Nanobody variants against a Cuniculiplasma DUF5611 domain-containing protein

The nanobody covered a surface of the target where strands met helices, with hydrophobic side chains in the middle and basic ones along one edge. Nothing was measured in a laboratory: the structures were predicted, and every effect was judged by computation.

Target sequence: MREYPVKKGYKTDVSTVMEKVGKFAKDAKANGEIITFTLPGLKKVDVECGKKNLFISTETDETYKEPMNSIKIFNNLLLELTGFDSKERKKRFSKL

Starting nanobody: EVQLVESGGGLVQAGGSLRLSCVASGIDLGGRNVAWYRQPPGNERDWVATIYEILRFYADSVKGRFTVSRDNAKNTLYLQMNSLEPEDTATYYCWDIDEDIWGQGTLVTVSS

Predicted structure:
């Protein structure tokens, strides 16, 4: 899993994160602090709700052929969850 | 100056393995949208794999056999190629999609 910093004022509790994930995926399920769902091109996304940050892992759907669409959706998800867009993550967190 | 330099190509027999490297200078590859493409002799460039943050995507022709990875400390992108077939013969390029920068390529030849 990779650590994703969260902008000040964004909450990382399971119920808040689950509600936000629900805007992107209707199959989301929580097991403890981990929310599991799918996205176009990603057959598994796990979001672990940490105290201050989120921890995320993915498994690619090997049949999916539009990686740019998956990247776009993933960026929109991360903006909703963390408050940082892709530009800010590259600038601030490329070493994580 | 921003550069991408591929290496690790060579001649290998069918069923063999190679590991290609793409070393970046002048930019930090972390968090960037980076891809491997290949150009078979006399053909157009074909997409092979893409890495973006934790996301990894593969063309149908290589999935299960090729693995893309990144070492941020070495600013290096890797392509591990297993179970190579003669149809994998090509010049392999890495491409920083965000900056539209290509490497010079490294030749892979897979013999029967």
């Amino acid at each position: 899993m990779r650590e994703y910093p969260v902008k000040k004022g964004y909450k990382t509790d399971v119920s808040t994160v689950m509600e936000k994930v629900g805007k992107f995926a209707k199959d989301a399920k929580a097991n403890g602090e981990i929310i599991t769902f799918t996205l176009p091109g990603l057959k598994k996304v796990d979001v672990e709700c940490g105290k201050k940050n989120l921890f995320i892992s993915t498994e690619t759907d090997e049949t999916y052929k539009e990686p740019m669409n998956s990247i776009k959706i993933f960026n929109n998800l991360l903006l909703e969850l963390t408050g940082f867009d892709s530009k800010e993550r590259k600038k601030r967190f490329s070493k994580l | 100056e921003v550069q991408l330099v591929e290496s690790g190509g060579g001649l290998v027999q069918a069923g063999g393995s190679l590991r290609l490297s793409c070393v970046a200078s002048g930019i930090d590859l972390g968090g960037r949208n980076v891809a491997w493409y290949r150009q078979p002799p006399g053909n157009e460039r074909d997409w092979v794999a893409t890495i973006y943050e934790i996301l990894r995507f593969y063309a149908d022709s290589v999935k299960g056999r090729f693995t893309v990875s990144r070492d941020n400390a070495k600013n290096t992108l890797y392509l591990q190629m297993n179970s190579l077939e003669p149809e994998d013969t090509a010049t392999y390029y890495c491409w920083d999609i965000d900056e539209d920068i290509w490497g010079q390529g490294t030749l892979v030849t897979v013999s029967s």

Residues are numbered sequentially along each chain, without an antibody scheme. At the start, the binder's CDR2 (Y52 to F57) lay across the target's strands and the helix carrying I71, F74 and N75, while CDR1 and CDR3 reached toward target K90. Each variant was built on the baseline, the best design up to that point.

1. G31→T/Y52→R was predicted to come out far behind the baseline. Binder G31 had grazed target K90, and Y52 had packed against target I71 and N75, hydrogen-bonding to the latter. The variant could not be placed reliably, so any reason is inference; arginine may have been unwelcome near target R89 and K90.

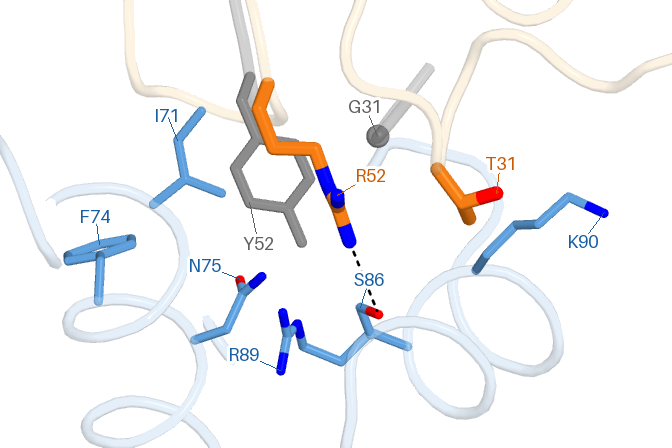
Y52→R and G31→T near target I71, N75, R89 and K90, with old side chains gray, new ones orange and target residues blue. Dashes in these pictures mark polar contacts in a single prediction; a bond that most other predictions lack is treated as absent in the text.

2. For G30→Y/Y52→I, predicted binding was far weaker than the baseline's, with no dependable binding position. Binder G30 had only brushed target S94. Isoleucine at 52 could not supply the hydrogen bond to target N75, though a bulky ring in CDR1 might also have interfered.

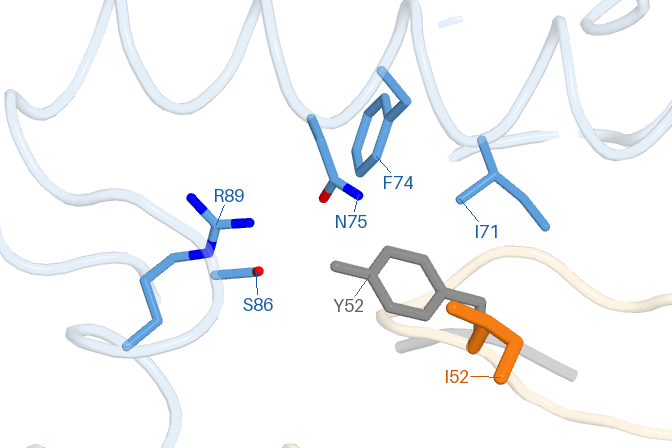
Y52→I beside target I71, F74 and N75.

3. Computed against the baseline, I54→F/F57→A was strongly negative for binding, leaving the complex uncertain. Binder I54 had nestled among target R2, I56, S57, T58 and F74, while F57 covered target L42, T60, P67, S70 and I71. Crowding the first site and emptying the second were both plausible causes.

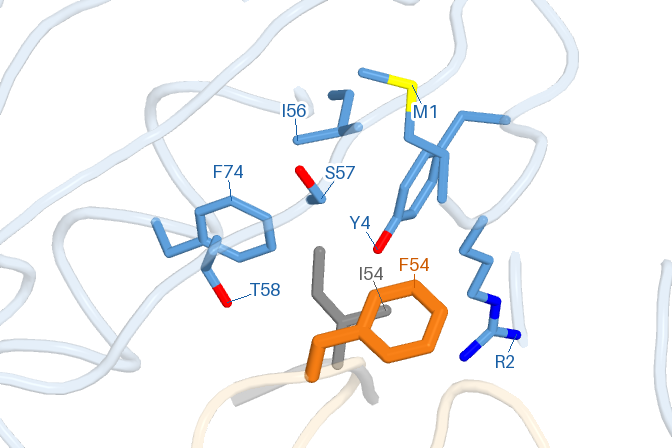
I54→F among target R2, I56, T58 and F74.

4. Y52→H/F57→S was expected to fall far behind the baseline. Both aromatic residues on the target's I71 helix became smaller and more polar, probably sacrificing hydrophobic burial. No credible arrangement emerged to show which mattered more.

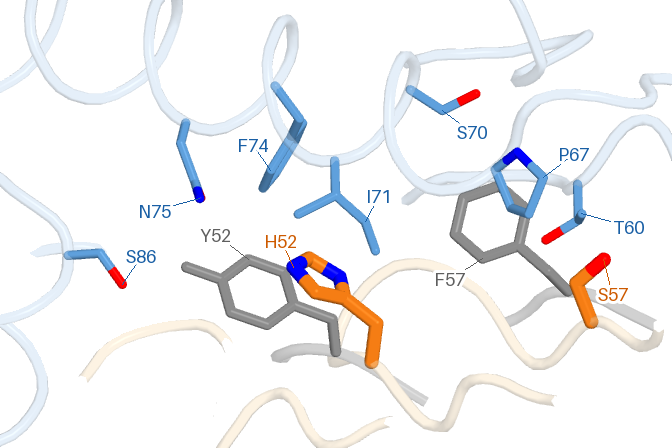
Y52→H and F57→S along target P67, S70, I71 and N75.

5. Modelled binding of Y52→I/R56→S was much weaker than the baseline's, again without a reliable placement. Binder R56 had bonded to target T60 through its backbone, which serine could also do, so suspicion fell more on losing the tyrosine.

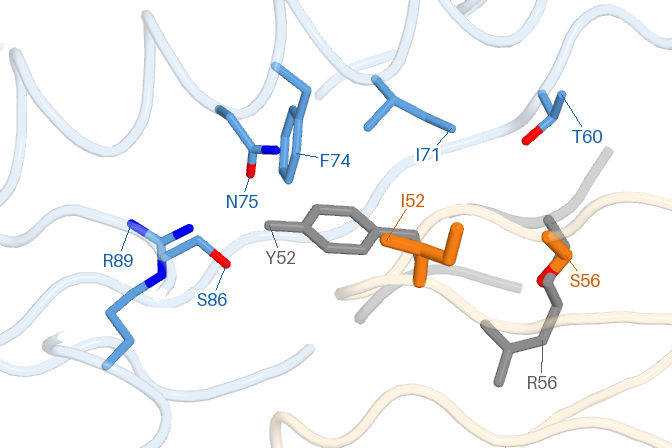
Y52→I and R56→S near target T60, I71 and N75.

6. The computed effect of G30→N/L55→M was strongly negative. Binder L55 had sat against target L42, T58, I71 and F74. Methionine kept the hydrophobic character with a longer, unbranched shape, yet the docking became uncertain, and no contacts were available to explain why.

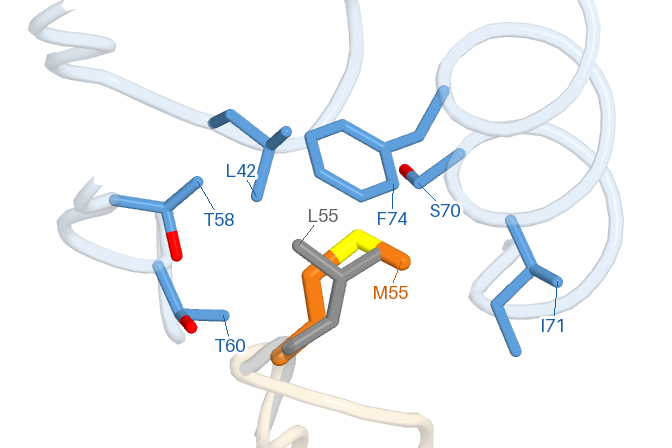
L55→M among target L42, T58, I71 and F74.

7. G30→P/R32→L was predicted to come out ahead and became the baseline. Binder P30 packed against target K90 and K91, while L32 gave up the arginine's contact with K90. Proline may have stiffened CDR1, and removing a positive charge beside lysine may have eased repulsion. Binder E53 gained contact with target F74 but lost its salt bridge to R2, and binder D28 and F57 let go of target S94 and I71, respectively.

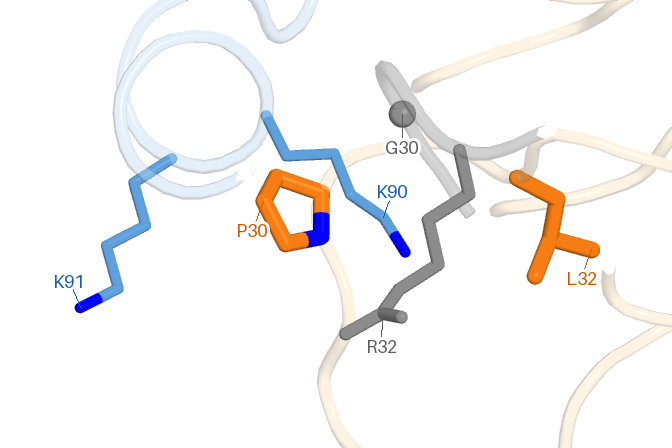
G30→P and R32→L near target K90 and K91, with the old binder laid onto the new pose.

8. For L29→S/E53→D, predicted binding was stronger than the baseline's, and both changes were kept. Binder D53 retained the glutamate's contacts with target Y4, F74 and R89, added packing on Y4 and restored the R2 salt bridge. The shorter acid apparently fitted well between the arginines. Binder S29, like the leucine, hardly touched the target, and F57 regained target I71.

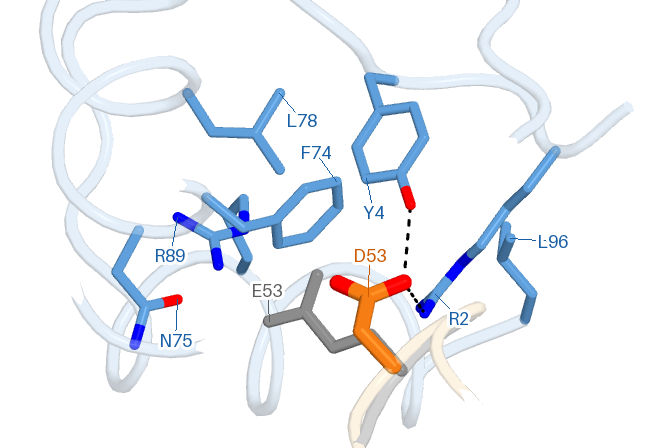
E53→D among target R2, Y4, F74 and R89.

9. Computed against the baseline, D53→E/I54→Q was negative for binding. Binder E53 lost the salt bridge to target R2 and the packing on Y4 and F74. Q54 hydrogen-bonded to target Y4 and T58 but kept isoleucine's packing only at T58. The new polar bonds seemingly did not repay those losses.

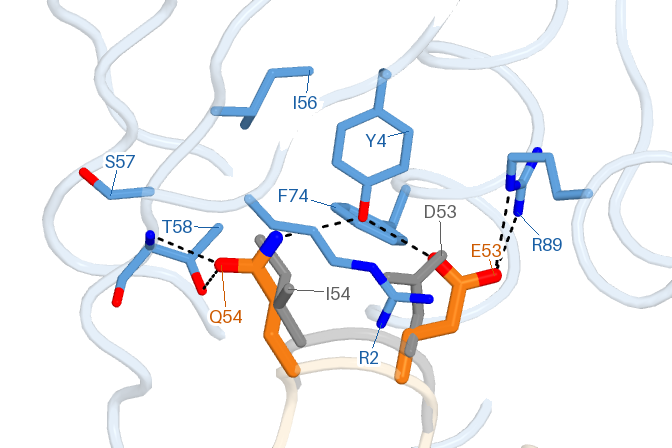
I54→Q and D53→E near target R2, Y4, T58 and F74.

10. I54→P/F57→V was expected to trail the baseline. Binder P54 touched only target F74, leaving the strands, and V57 held target P67 and I71 but lost T60 and S70. The binder shifted, and D53 parted from target R2 and Y4. Smaller side chains probably underfilled this surface.

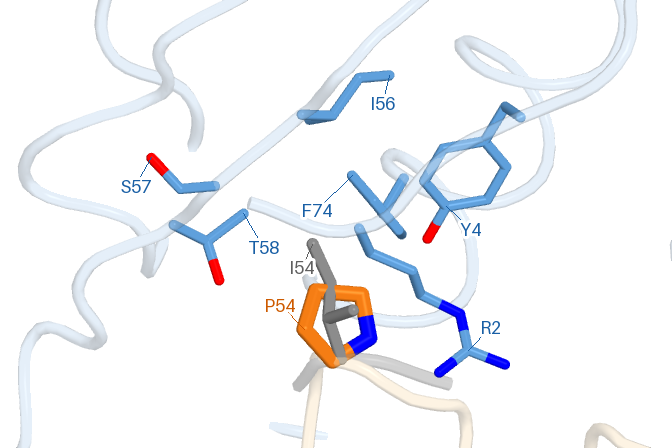
I54→P near target I56, T58 and F74.

11. Modelled binding of L32→K/I54→K was far weaker than the baseline's, and no trustworthy complex formed. Binder L32 had made no steady contact, but K54 would have put a positive charge in a largely hydrophobic site beside target R2, a likely penalty.

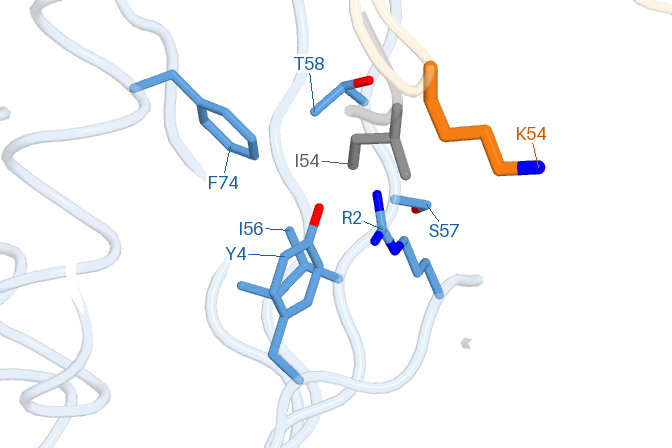
I54→K near target R2, I56 and F74.

12. The computed effect of G31→V/Y52→F was negative. Binder V31 found no stable partner. F52 still packed on target I71 and N75 but lacked the hydroxyl that bonded to N75. That loss may have outweighed new contacts from binder P30, L32 and D96 to target K90.

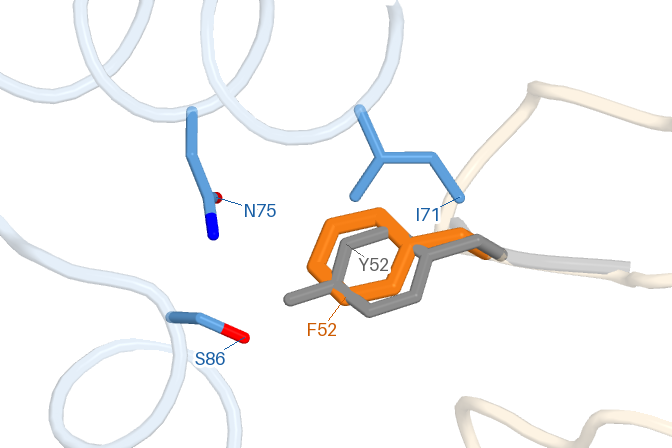
Y52→F beside target I71 and N75.

13. G31→P/L55→Y was predicted to land far behind the baseline, with its placement unresolved. Tyrosine may have been too large for leucine's niche by target I71 and F74, or consecutive prolines may have distorted CDR1.

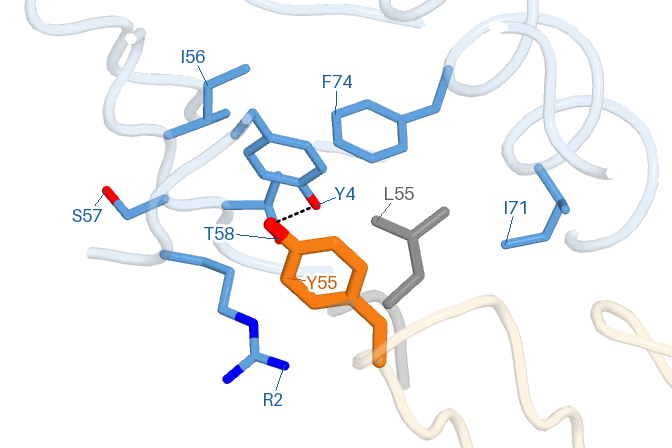
L55→Y near target T58, I71 and F74.

14. For G31→E/N33→D, predicted binding was stronger, and this variant became the baseline. Two binder positions with little previous contact now formed salt bridges, E31 with target R2 and D33 with target K90, complementing the basic edge. Binder I97 also gained target M68, although D53 lost target R89 and F57 lost target I71.

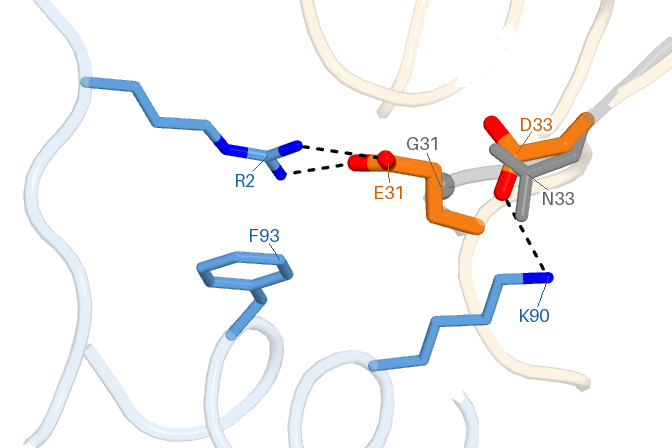
G31→E and N33→D near target R2 and K90.

15. Computed against the baseline, D33→N/L55→N was about flat for binding and was not kept. Binder N33 lost the bridge to target K90, and N55 exchanged leucine's packing for a hydrogen bond to target T58. Binder Y52 gained a bond to target S86 and F57 recovered target I71, perhaps compensating.

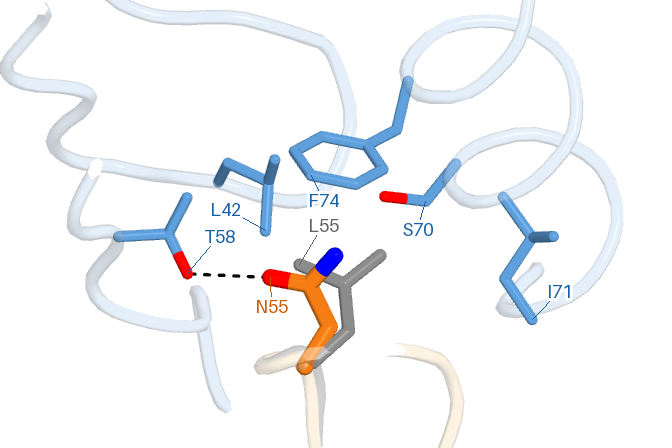
L55→N among target L42, T58, I71 and F74.

16. E31→G/Y52→F was expected to come out behind the baseline. The binder lost both the E31 bridge to target R2 and the Y52 hydrogen bond to target N75. New polar contacts with target S86, R89 and K90 apparently did not make up the difference.

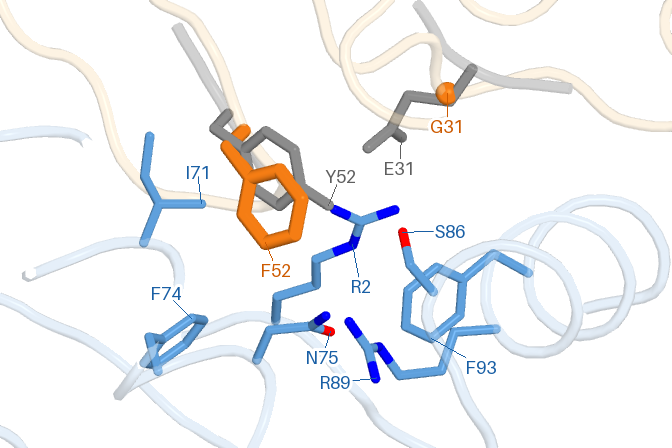
Y52→F and E31→G near target R2, I71 and N75.

17. Modelled binding of D53→S/I54→L was far weaker than the baseline's. Binder S53 hydrogen-bonded to target R2 and Y4 but offered no charge, and L54 missed target I56 and F74. Neither position now packed on F74, suggesting that shape mattered here as well as chemistry.

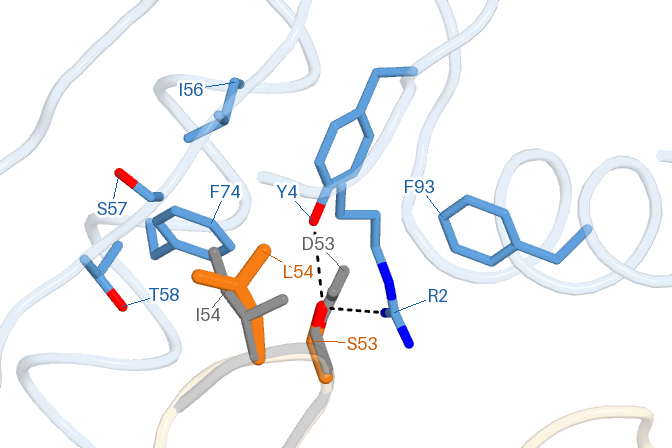
I54→L and D53→S near target R2, Y4, I56 and F74.

18. The computed effect of D33→S/D98→E was roughly neutral, so the baseline stayed. Binder S33 replaced its salt bridge to target K90 with a hydrogen bond, and E98 in CDR3 kept its own. The flexible lysine seemed to accept either arrangement.

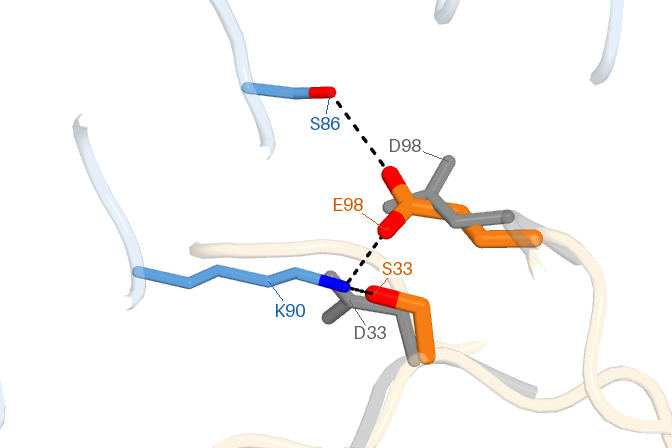
D98→E and D33→S near target S86 and K90.

19. D33→E/Y52→P was predicted to fall far behind the baseline. Binder E33 touched target K90 without a salt bridge, and P52 kept target I71 but lost N75 entirely. Since losing the bridge at 33 had been tolerated before, proline was the likelier cause.

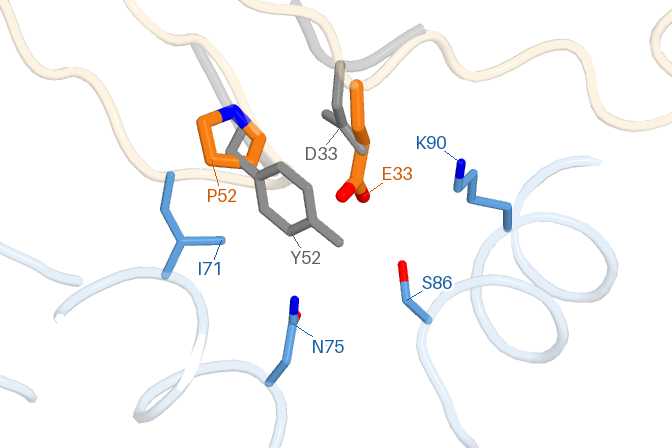
Y52→P and D33→E near target I71, N75 and K90.

The best design was variant 14, carrying L29→S/G30→P/G31→E/R32→L/N33→D/E53→D. Its interface was modelled with confidence, and its predicted binding was far stronger than the starting nanobody's.

Final nanobody: EVQLVESGGGLVQAGGSLRLSCVASGIDSPELDVAWYRQPPGNERDWVATIYDILRFYADSVKGRFTVSRDNAKNTLYLQMNSLEPEDTATYYCWDIDEDIWGQGTLVTVSS

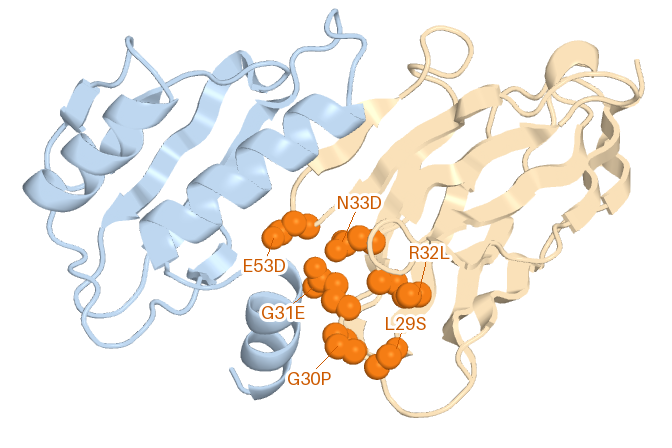
The whole final complex, with the target pale blue, the binder pale orange and side chains that differ from the start as orange spheres.

Changes always came in pairs, so individual preferences remained inferences. The predictions favored a CDR2 core with tyrosine at 52 to pack on target I71 and bond to N75, a short acid at 53 facing target R2 and Y4, and isoleucine at 54 spanning the target's strands and F74. Every variant replacing Y52 or I54 fared worse, as did those shrinking F57, which covered target T60, P67 and S70. Position 55 accepted leucine or the similarly sized asparagine, whereas variants with methionine or tyrosine did poorly.

Around that core, the predictions favored proline at 30 against target K90 and acids along the basic edge: E31 toward target R2, and aspartate or glutamate at 98 toward K90, with the charge at 33 apparently dispensable. Binder W47, W95 and I97 added hydrophobic cover over target P67 and M68. The predictions argued against adding positive charge near the basic edge, removing the hydroxyl at 52, or reshaping the side chains at 54 and 57.